# Redesigning a minibinder around the tail of a Burkholderia antitoxin-domain protein

A serine ends the target's sequence, forming a short, loop-like tail with the methionine and proline before it. That tail and the nearby helices made up the binding site on the Antitoxin Xre/MbcA/ParS-like toxin-binding domain-containing protein from Burkholderia.

Target sequence: MIELEQYYGGDESWEKFSSLFSKYIDLPEVKELAADLNGHIDLAYTIYWVAGPKSAKKWIDSNVPALDGIRPVDCVNDPELVKRLRECLMRMPS

Starting 85-residue minibinder: QPSKFLQKLKNEVKKEPKIDLDLYKFHMDNNIFELEEGMSDEEKIKEILKSDIEIKAKAWGASEEEKKEAMSHVDEIAKIILKAQ

All structures here were predicted, and every binding outcome was computed from them rather than measured.

The binder met the site mainly through helices 2 and 3. Each round made substitutions in the working design, the best one so far, and was judged against it. Target residues are labelled as such, and all others belong to the binder.

## Round 1: D22->F + D52->F

D22 in helix 2 rested against target P65. D52 in helix 3 touched target P93 and hydrogen-bonded to the backbone of target S94. Binding of this variant was expected to be far weaker than the starting design's. It had no reliable pose, and the effects of the two aromatic rings could not be separated.

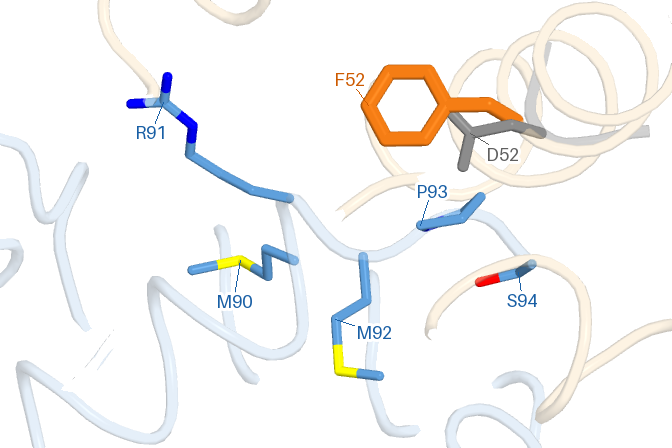
D52->F overlaid on the earlier pose near target M90 to S94, with the old side chain gray, the new one orange and target residues blue. These views use one predicted model apiece and draw its polar contacts as dashes; the text counts only contacts that most of the models share.

## Round 2: K15->M + I48->V + K56->T

K15 in helix 1 touched target Y7. In helix 3, I48 met target P93 and K56 hydrogen-bonded to the backbone of target M90. The computed verdict was a greatly impaired binder. Its placement was uncertain, but the shorter valine and threonine may have fallen short of their partners.

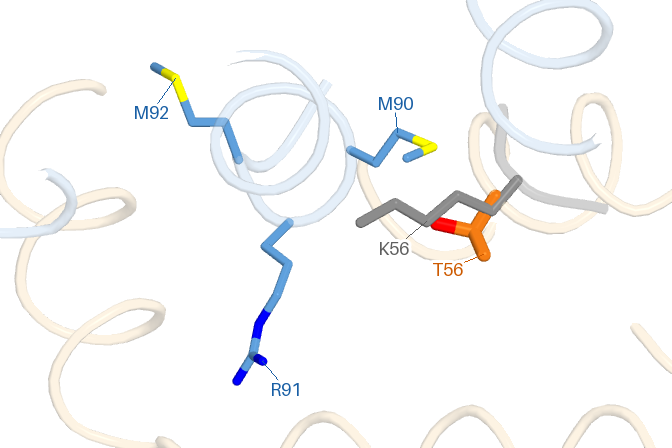
K56->T overlaid on the earlier pose near target M90, R91 and M92.

## Round 3: D52->L

Here D52, the partner of target P93 and S94, changed alone. Swapping in leucine was predicted to make a far weaker binder. No dependable complex emerged. Leucine is branched like aspartate, but its side chain has no charge and cannot hydrogen-bond, which probably suited this polar spot poorly.

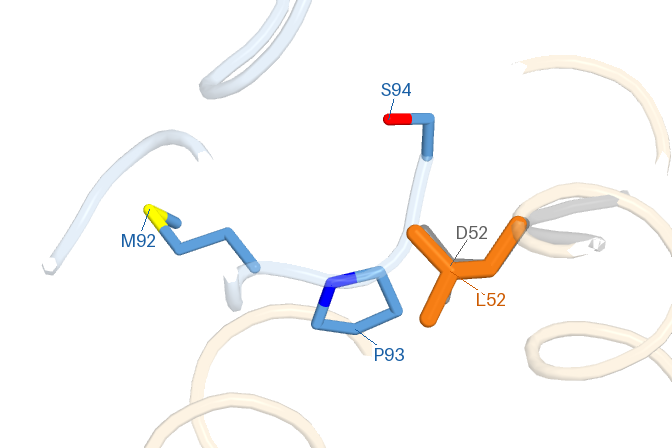
D52->L beside target M92, P93 and S94.

## Round 4: I55->T

I55 in helix 3 lay against target S94. When threonine was introduced, predicted binding improved greatly, and this became the working design. T55 kept the contact and added a hydrogen bond to the backbone of target S94, while L23 lost touch with target A66. Threonine retains isoleucine's branching but carries a hydroxyl, likely a better match for a polar chain end.

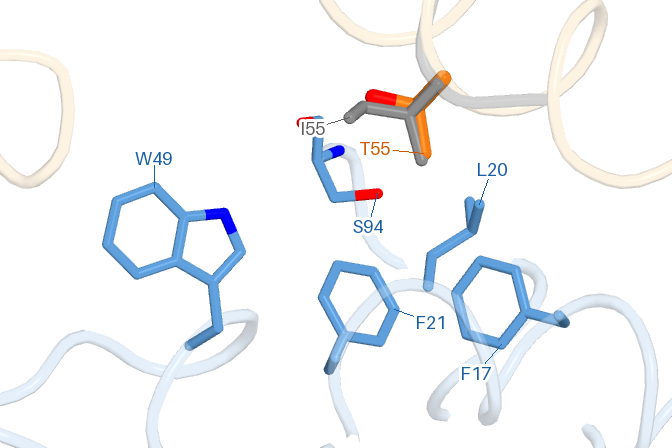
I55->T among target F17, L20, F21, W49 and S94.

## Round 5: E16->D + I19->E

E16, in the loop before helix 2, touched target I2, and I19 in that helix touched target L4. The model returned greatly impaired binding, with no trustworthy pose. A charge beside the target's leucine was a plausible cost, though the shorter loop side chain could also have contributed.

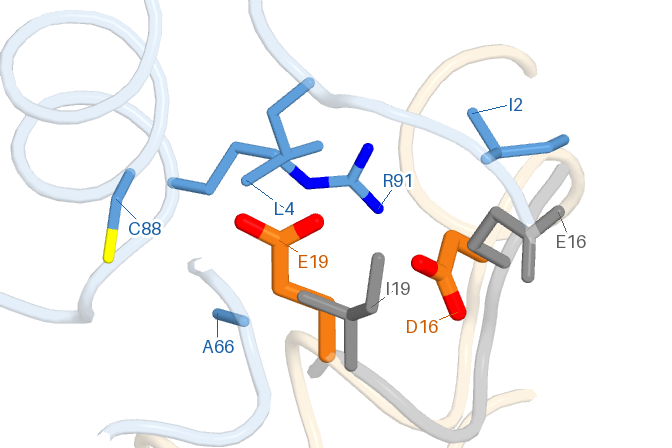
E16->D + I19->E overlaid on the earlier pose near target I2, L4 and R91.

## Round 6: E16->S

This time only E16, the neighbour of target I2, changed. With serine in place, the target was predicted to be engaged less well. S16 hydrogen-bonded to target R91 instead, which apparently did not make up for glutamate's reach or charge.

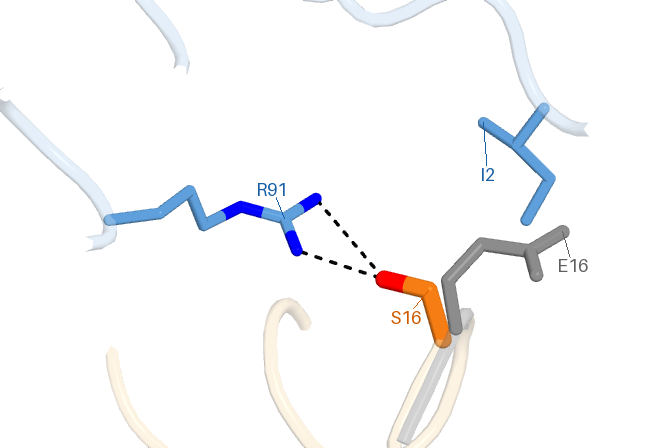
E16->S with target I2 and R91.

## Round 7: I32->L + D52->I

Loop residue I32 touched target A51 and G52, while D52 held target P93 and S94. Expected binding was far weaker than the working design's, and the binder could not be placed reliably. Given round 3, a nonpolar residue at 52 could have been enough to explain this.

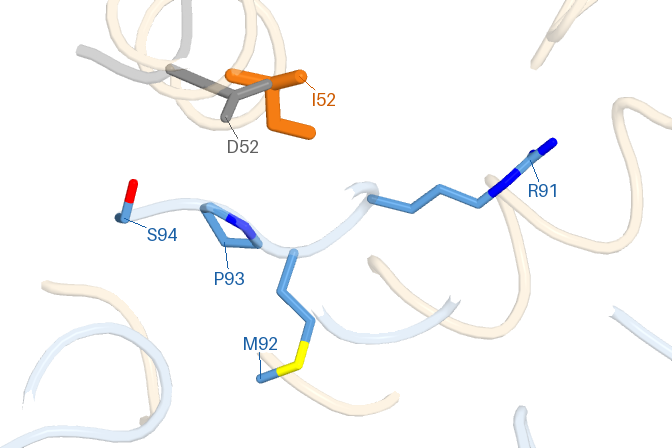
D52->I beside target R91 to S94.

## Round 8: E16->Q + F26->N + F33->V

E16 touched target I2, F26 in helix 2 nestled against target A51, W59 and M92, and loop residue F33 met target S94. The modelled verdict was an impaired binder.

The pose shifted. Q16 leaned on target R91, N26 touched target A51 and hydrogen-bonded to its backbone and to target S55, and V33 had no steady partner. E12 gained a salt bridge to target R91, but I19 left target L4 and L23 left target R91. The new polar bonds seemingly did not repay the lost packing.

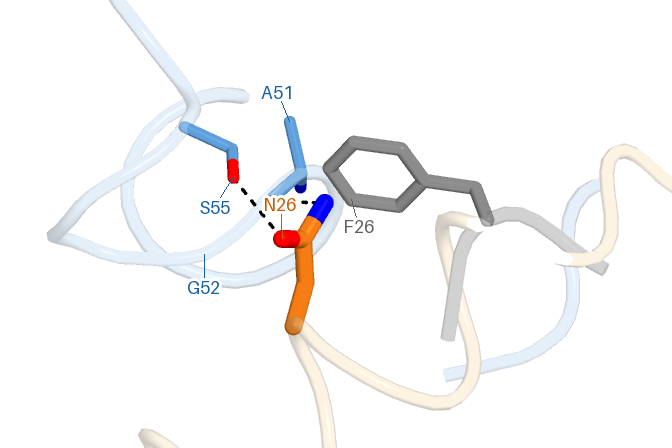
F26->N near target A51, G52 and S55, with the old binder overlaid on the new pose.

## Round 9: L23->K

L23 in helix 2 sat against target R91 and M92. Swapping in lysine left a far weaker predicted binder, without a dependable pose. The site probably favored leucine's compact, nonpolar shape over a long, positive side chain beside an arginine.

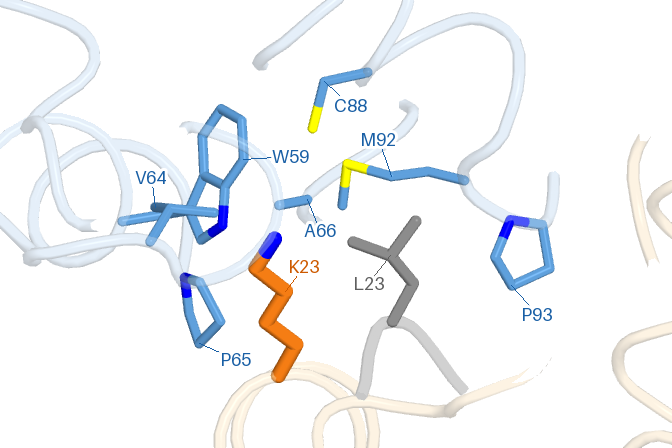
L23->K overlaid on the earlier pose near target W59, A66, C88 and M92.

## Round 10: D52->E

D52 still bonded to the backbone of target S94. When glutamate was introduced, computed binding weakened sharply, and no reliable complex formed. The charge was unchanged, so the extra methylene likely put the carboxylate out of position.

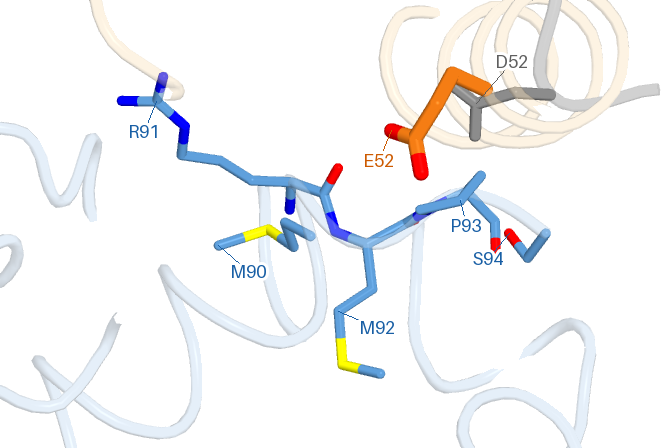
D52->E overlaid on the earlier pose near target M90 to S94.

## Round 11: Y24->R

Y24 in helix 2 rested on target P93. The model reported greatly impaired binding and left the pose uncertain. Aromatic rings pack well against proline, and flexible, charged arginine presumably could not supply that surface.

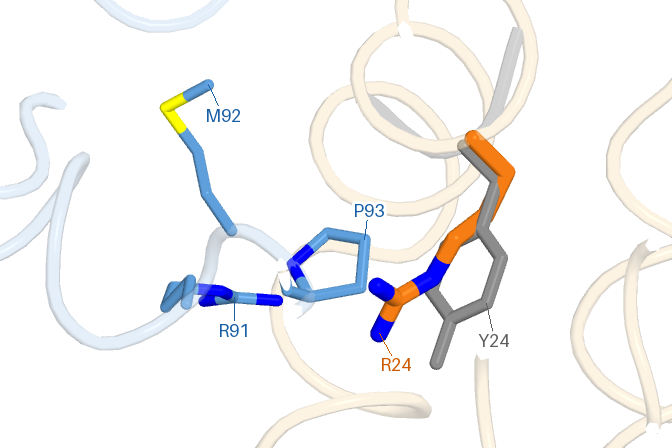
Y24->R overlaid on the earlier pose near target R91, M92 and P93.

## Round 12: H27->K + H73->F

H27 in helix 2 touched target P93 and hydrogen-bonded to the backbones of target V50 and P93. H73 in helix 4 had no steady target contact. With both substitutions in place, predicted engagement was better, and both were carried forward.

K27 kept the same contacts, and F73 stayed off the interface. E16 and K56 gained backbone hydrogen bonds with target R91 and M92 respectively, I19 moved from target L4 to target R91, and K15 and I32 each lost some packing. Lysine's amine may have suited the backbone carbonyls, but neither substitution was tested alone.

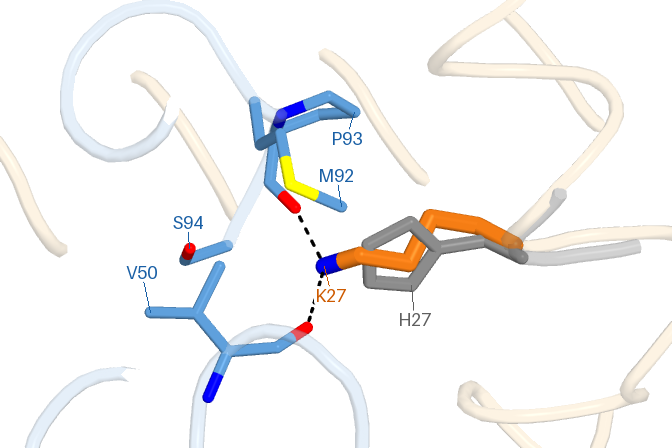
H27->K with target V50, M92, P93 and S94.

## Round 13: L23->Y + W60->Y + S72->A

L23 touched target R91 and M92. W60 in helix 3 covered target S13, K16, F17 and M90, hydrogen-bonding to that serine's backbone. S72 in helix 4 had no steady partner. Binding was expected to be far weaker than the working design's, and the pose was unresolved. Tyrosine may have crowded position 23, though the other changes could not be excluded.

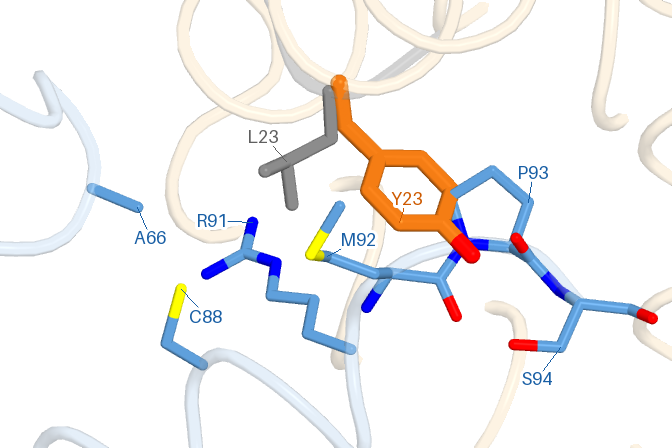
L23->Y overlaid on the earlier pose near target A66, C88, R91 and M92.

## Round 14: D20->K + D52->M + I81->V

D20 in helix 2 formed a salt bridge with target R91, D52 held the target's tail, and I81 in helix 4 lay off the interface. The computed verdict was a severely impaired binder, with no credible placement. Reversing the charge beside arginine and removing D52 were both plausible causes.

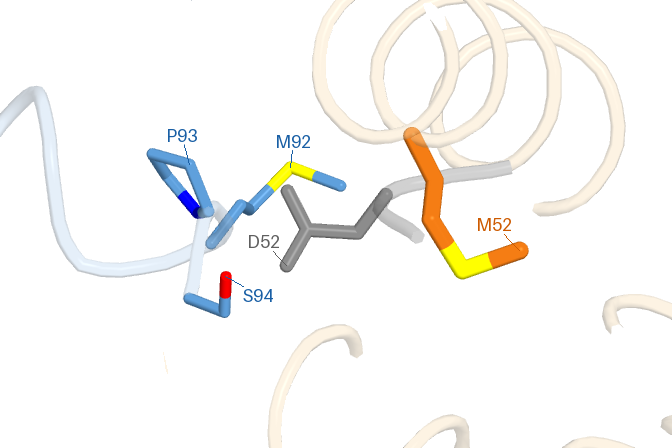
D52->M beside target M92, P93 and S94.

## Round 15: D20->G + F33->Q + K58->Y

D20 paired with target R91, F33 touched target S94, and K58 in helix 3 lay along target L20. Swapping in all three was predicted to give a far weaker binder. No reliable pose emerged. Glycine cannot form the salt bridge and may have loosened helix 2, but its share of the loss was unknown.

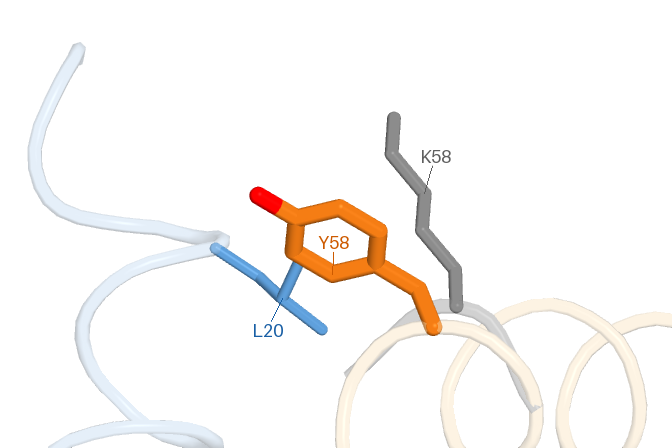
K58->Y beside target L20.

## Round 16: E12->Q + E36->P + W60->F

E12 in helix 1 made a backbone hydrogen bond with target R91, loop residue E36 had no steady partner, and W60 covered target S13, K16, F17 and M90. When these substitutions were introduced, modelled binding improved, and all three joined the working design.

Q12 rested on target R91, and P36 stayed off the interface. F60 kept target S13, K16 and F17 but gave up target M90 and the hydrogen bond. Elsewhere, E16 gained a hydrogen bond to target Y7, and I19 traded target A66 for target I2. Removing a charge that had started near target E87, stiffening the loop or shrinking the ring could each have helped.

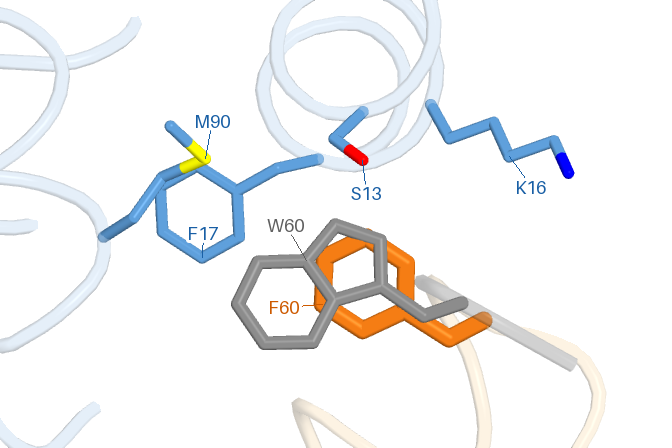
W60->F against target S13, K16, F17 and M90.

## Round 17: F26->V + K27->R

F26 lay against target A51, W59 and M92, while K27 bonded to the backbones of target V50 and P93. The model indicated greatly impaired binding and no dependable pose. Valine may have underfilled the nonpolar patch, as asparagine perhaps had, and arginine's broad tip may have fitted poorly.

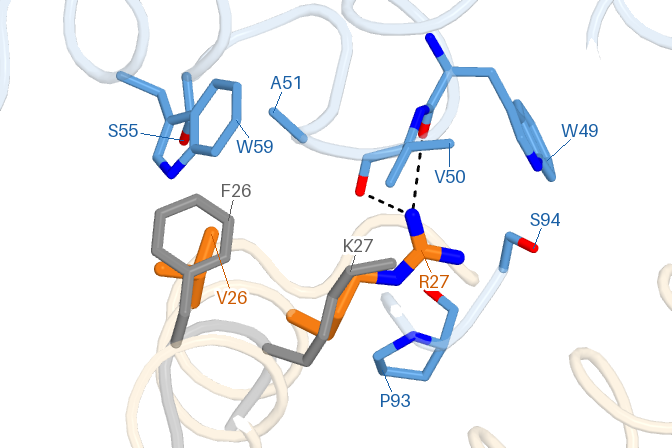
F26->V + K27->R near target V50, A51, W59 and P93.

## Round 18: I19->V

I19 touched target I2 and L4. With valine in place, the target was predicted to be engaged better, and the substitution was kept. V19 had the same partners, while K56 lost its bond to the backbone of target M92. These contacts did not explain the gain, although a smaller nonpolar residue may have fitted more easily.

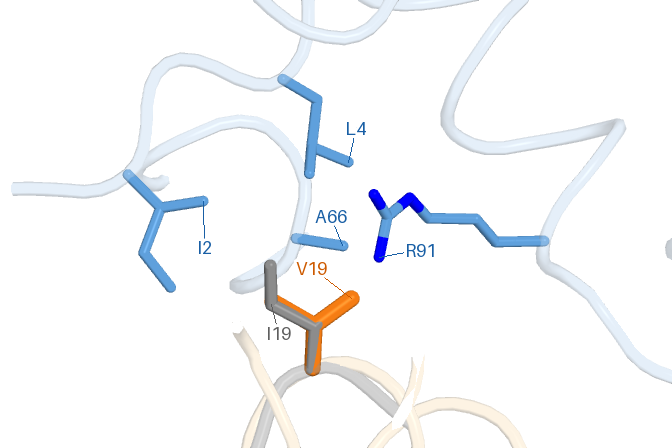
I19->V with target I2, L4, A66 and R91.

## Round 19: D52->N

D52 touched target P93 and bonded to the backbone of target S94. Binding of the asparagine variant was expected to be far weaker than the working design's. Yet N52 kept both contacts, and K56 merely moved its backbone bond from target M90 to target M92. The contacts did not account for so large a loss, suggesting that aspartate's charge mattered as well as its size.

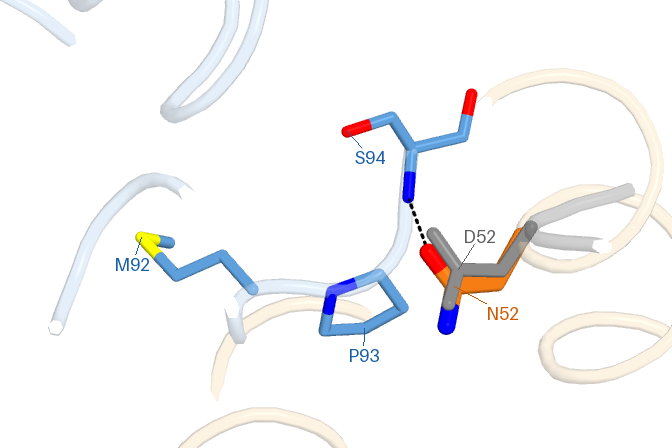
D52->N beside target M92, P93 and S94.

## The resulting design

The best design came from round 18 and carried E12->Q + I19->V + H27->K + E36->P + I55->T + W60->F + H73->F. It was predicted to bind far better than the start, with a confidently modelled interface.

Final sequence: QPSKFLQKLKNQVKKEPKVDLDLYKFKMDNNIFELPEGMSDEEKIKEILKSDIETKAKAFGASEEEKKEAMSFVDEIAKIILKAQ

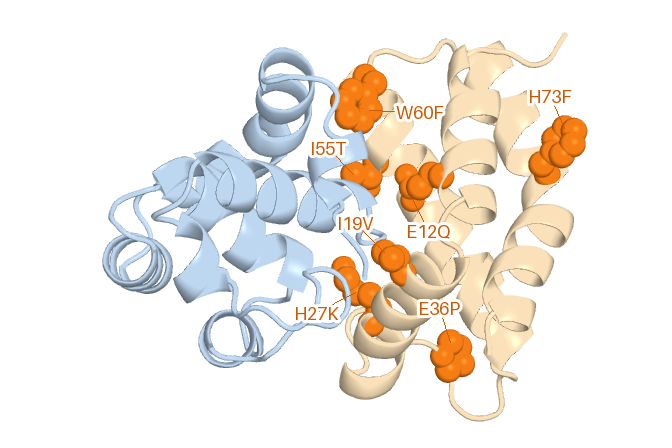
The whole final complex, with the target pale blue, the binder pale orange and side chains that differ from the start as orange spheres.

## What this target wants from a binder

The predictions favored a binder that surrounded target P93 and S94 with packing and hydrogen bonds. Y24, F33 and I48 supplied packing, while K27, S51, D52 and T55 bonded to the tail's backbone. The clearest preferences were for threonine over isoleucine at 55 and for aspartate at 52, where even glutamate and asparagine fared far worse.

Around the tail, they favored leucine at 23, valine at 19 against target I2 and L4, and glutamate at 16. Phenylalanine at 26 against target W59, phenylalanine at 60 against target F17 and lysine at 27 were supported only by combined substitutions.

The predictions argued against replacing D52 or putting a positive charge at 23 or 24. With less certainty, they also disfavored a charge at 19, a smaller side chain at 26 and the loss of aspartate at 20.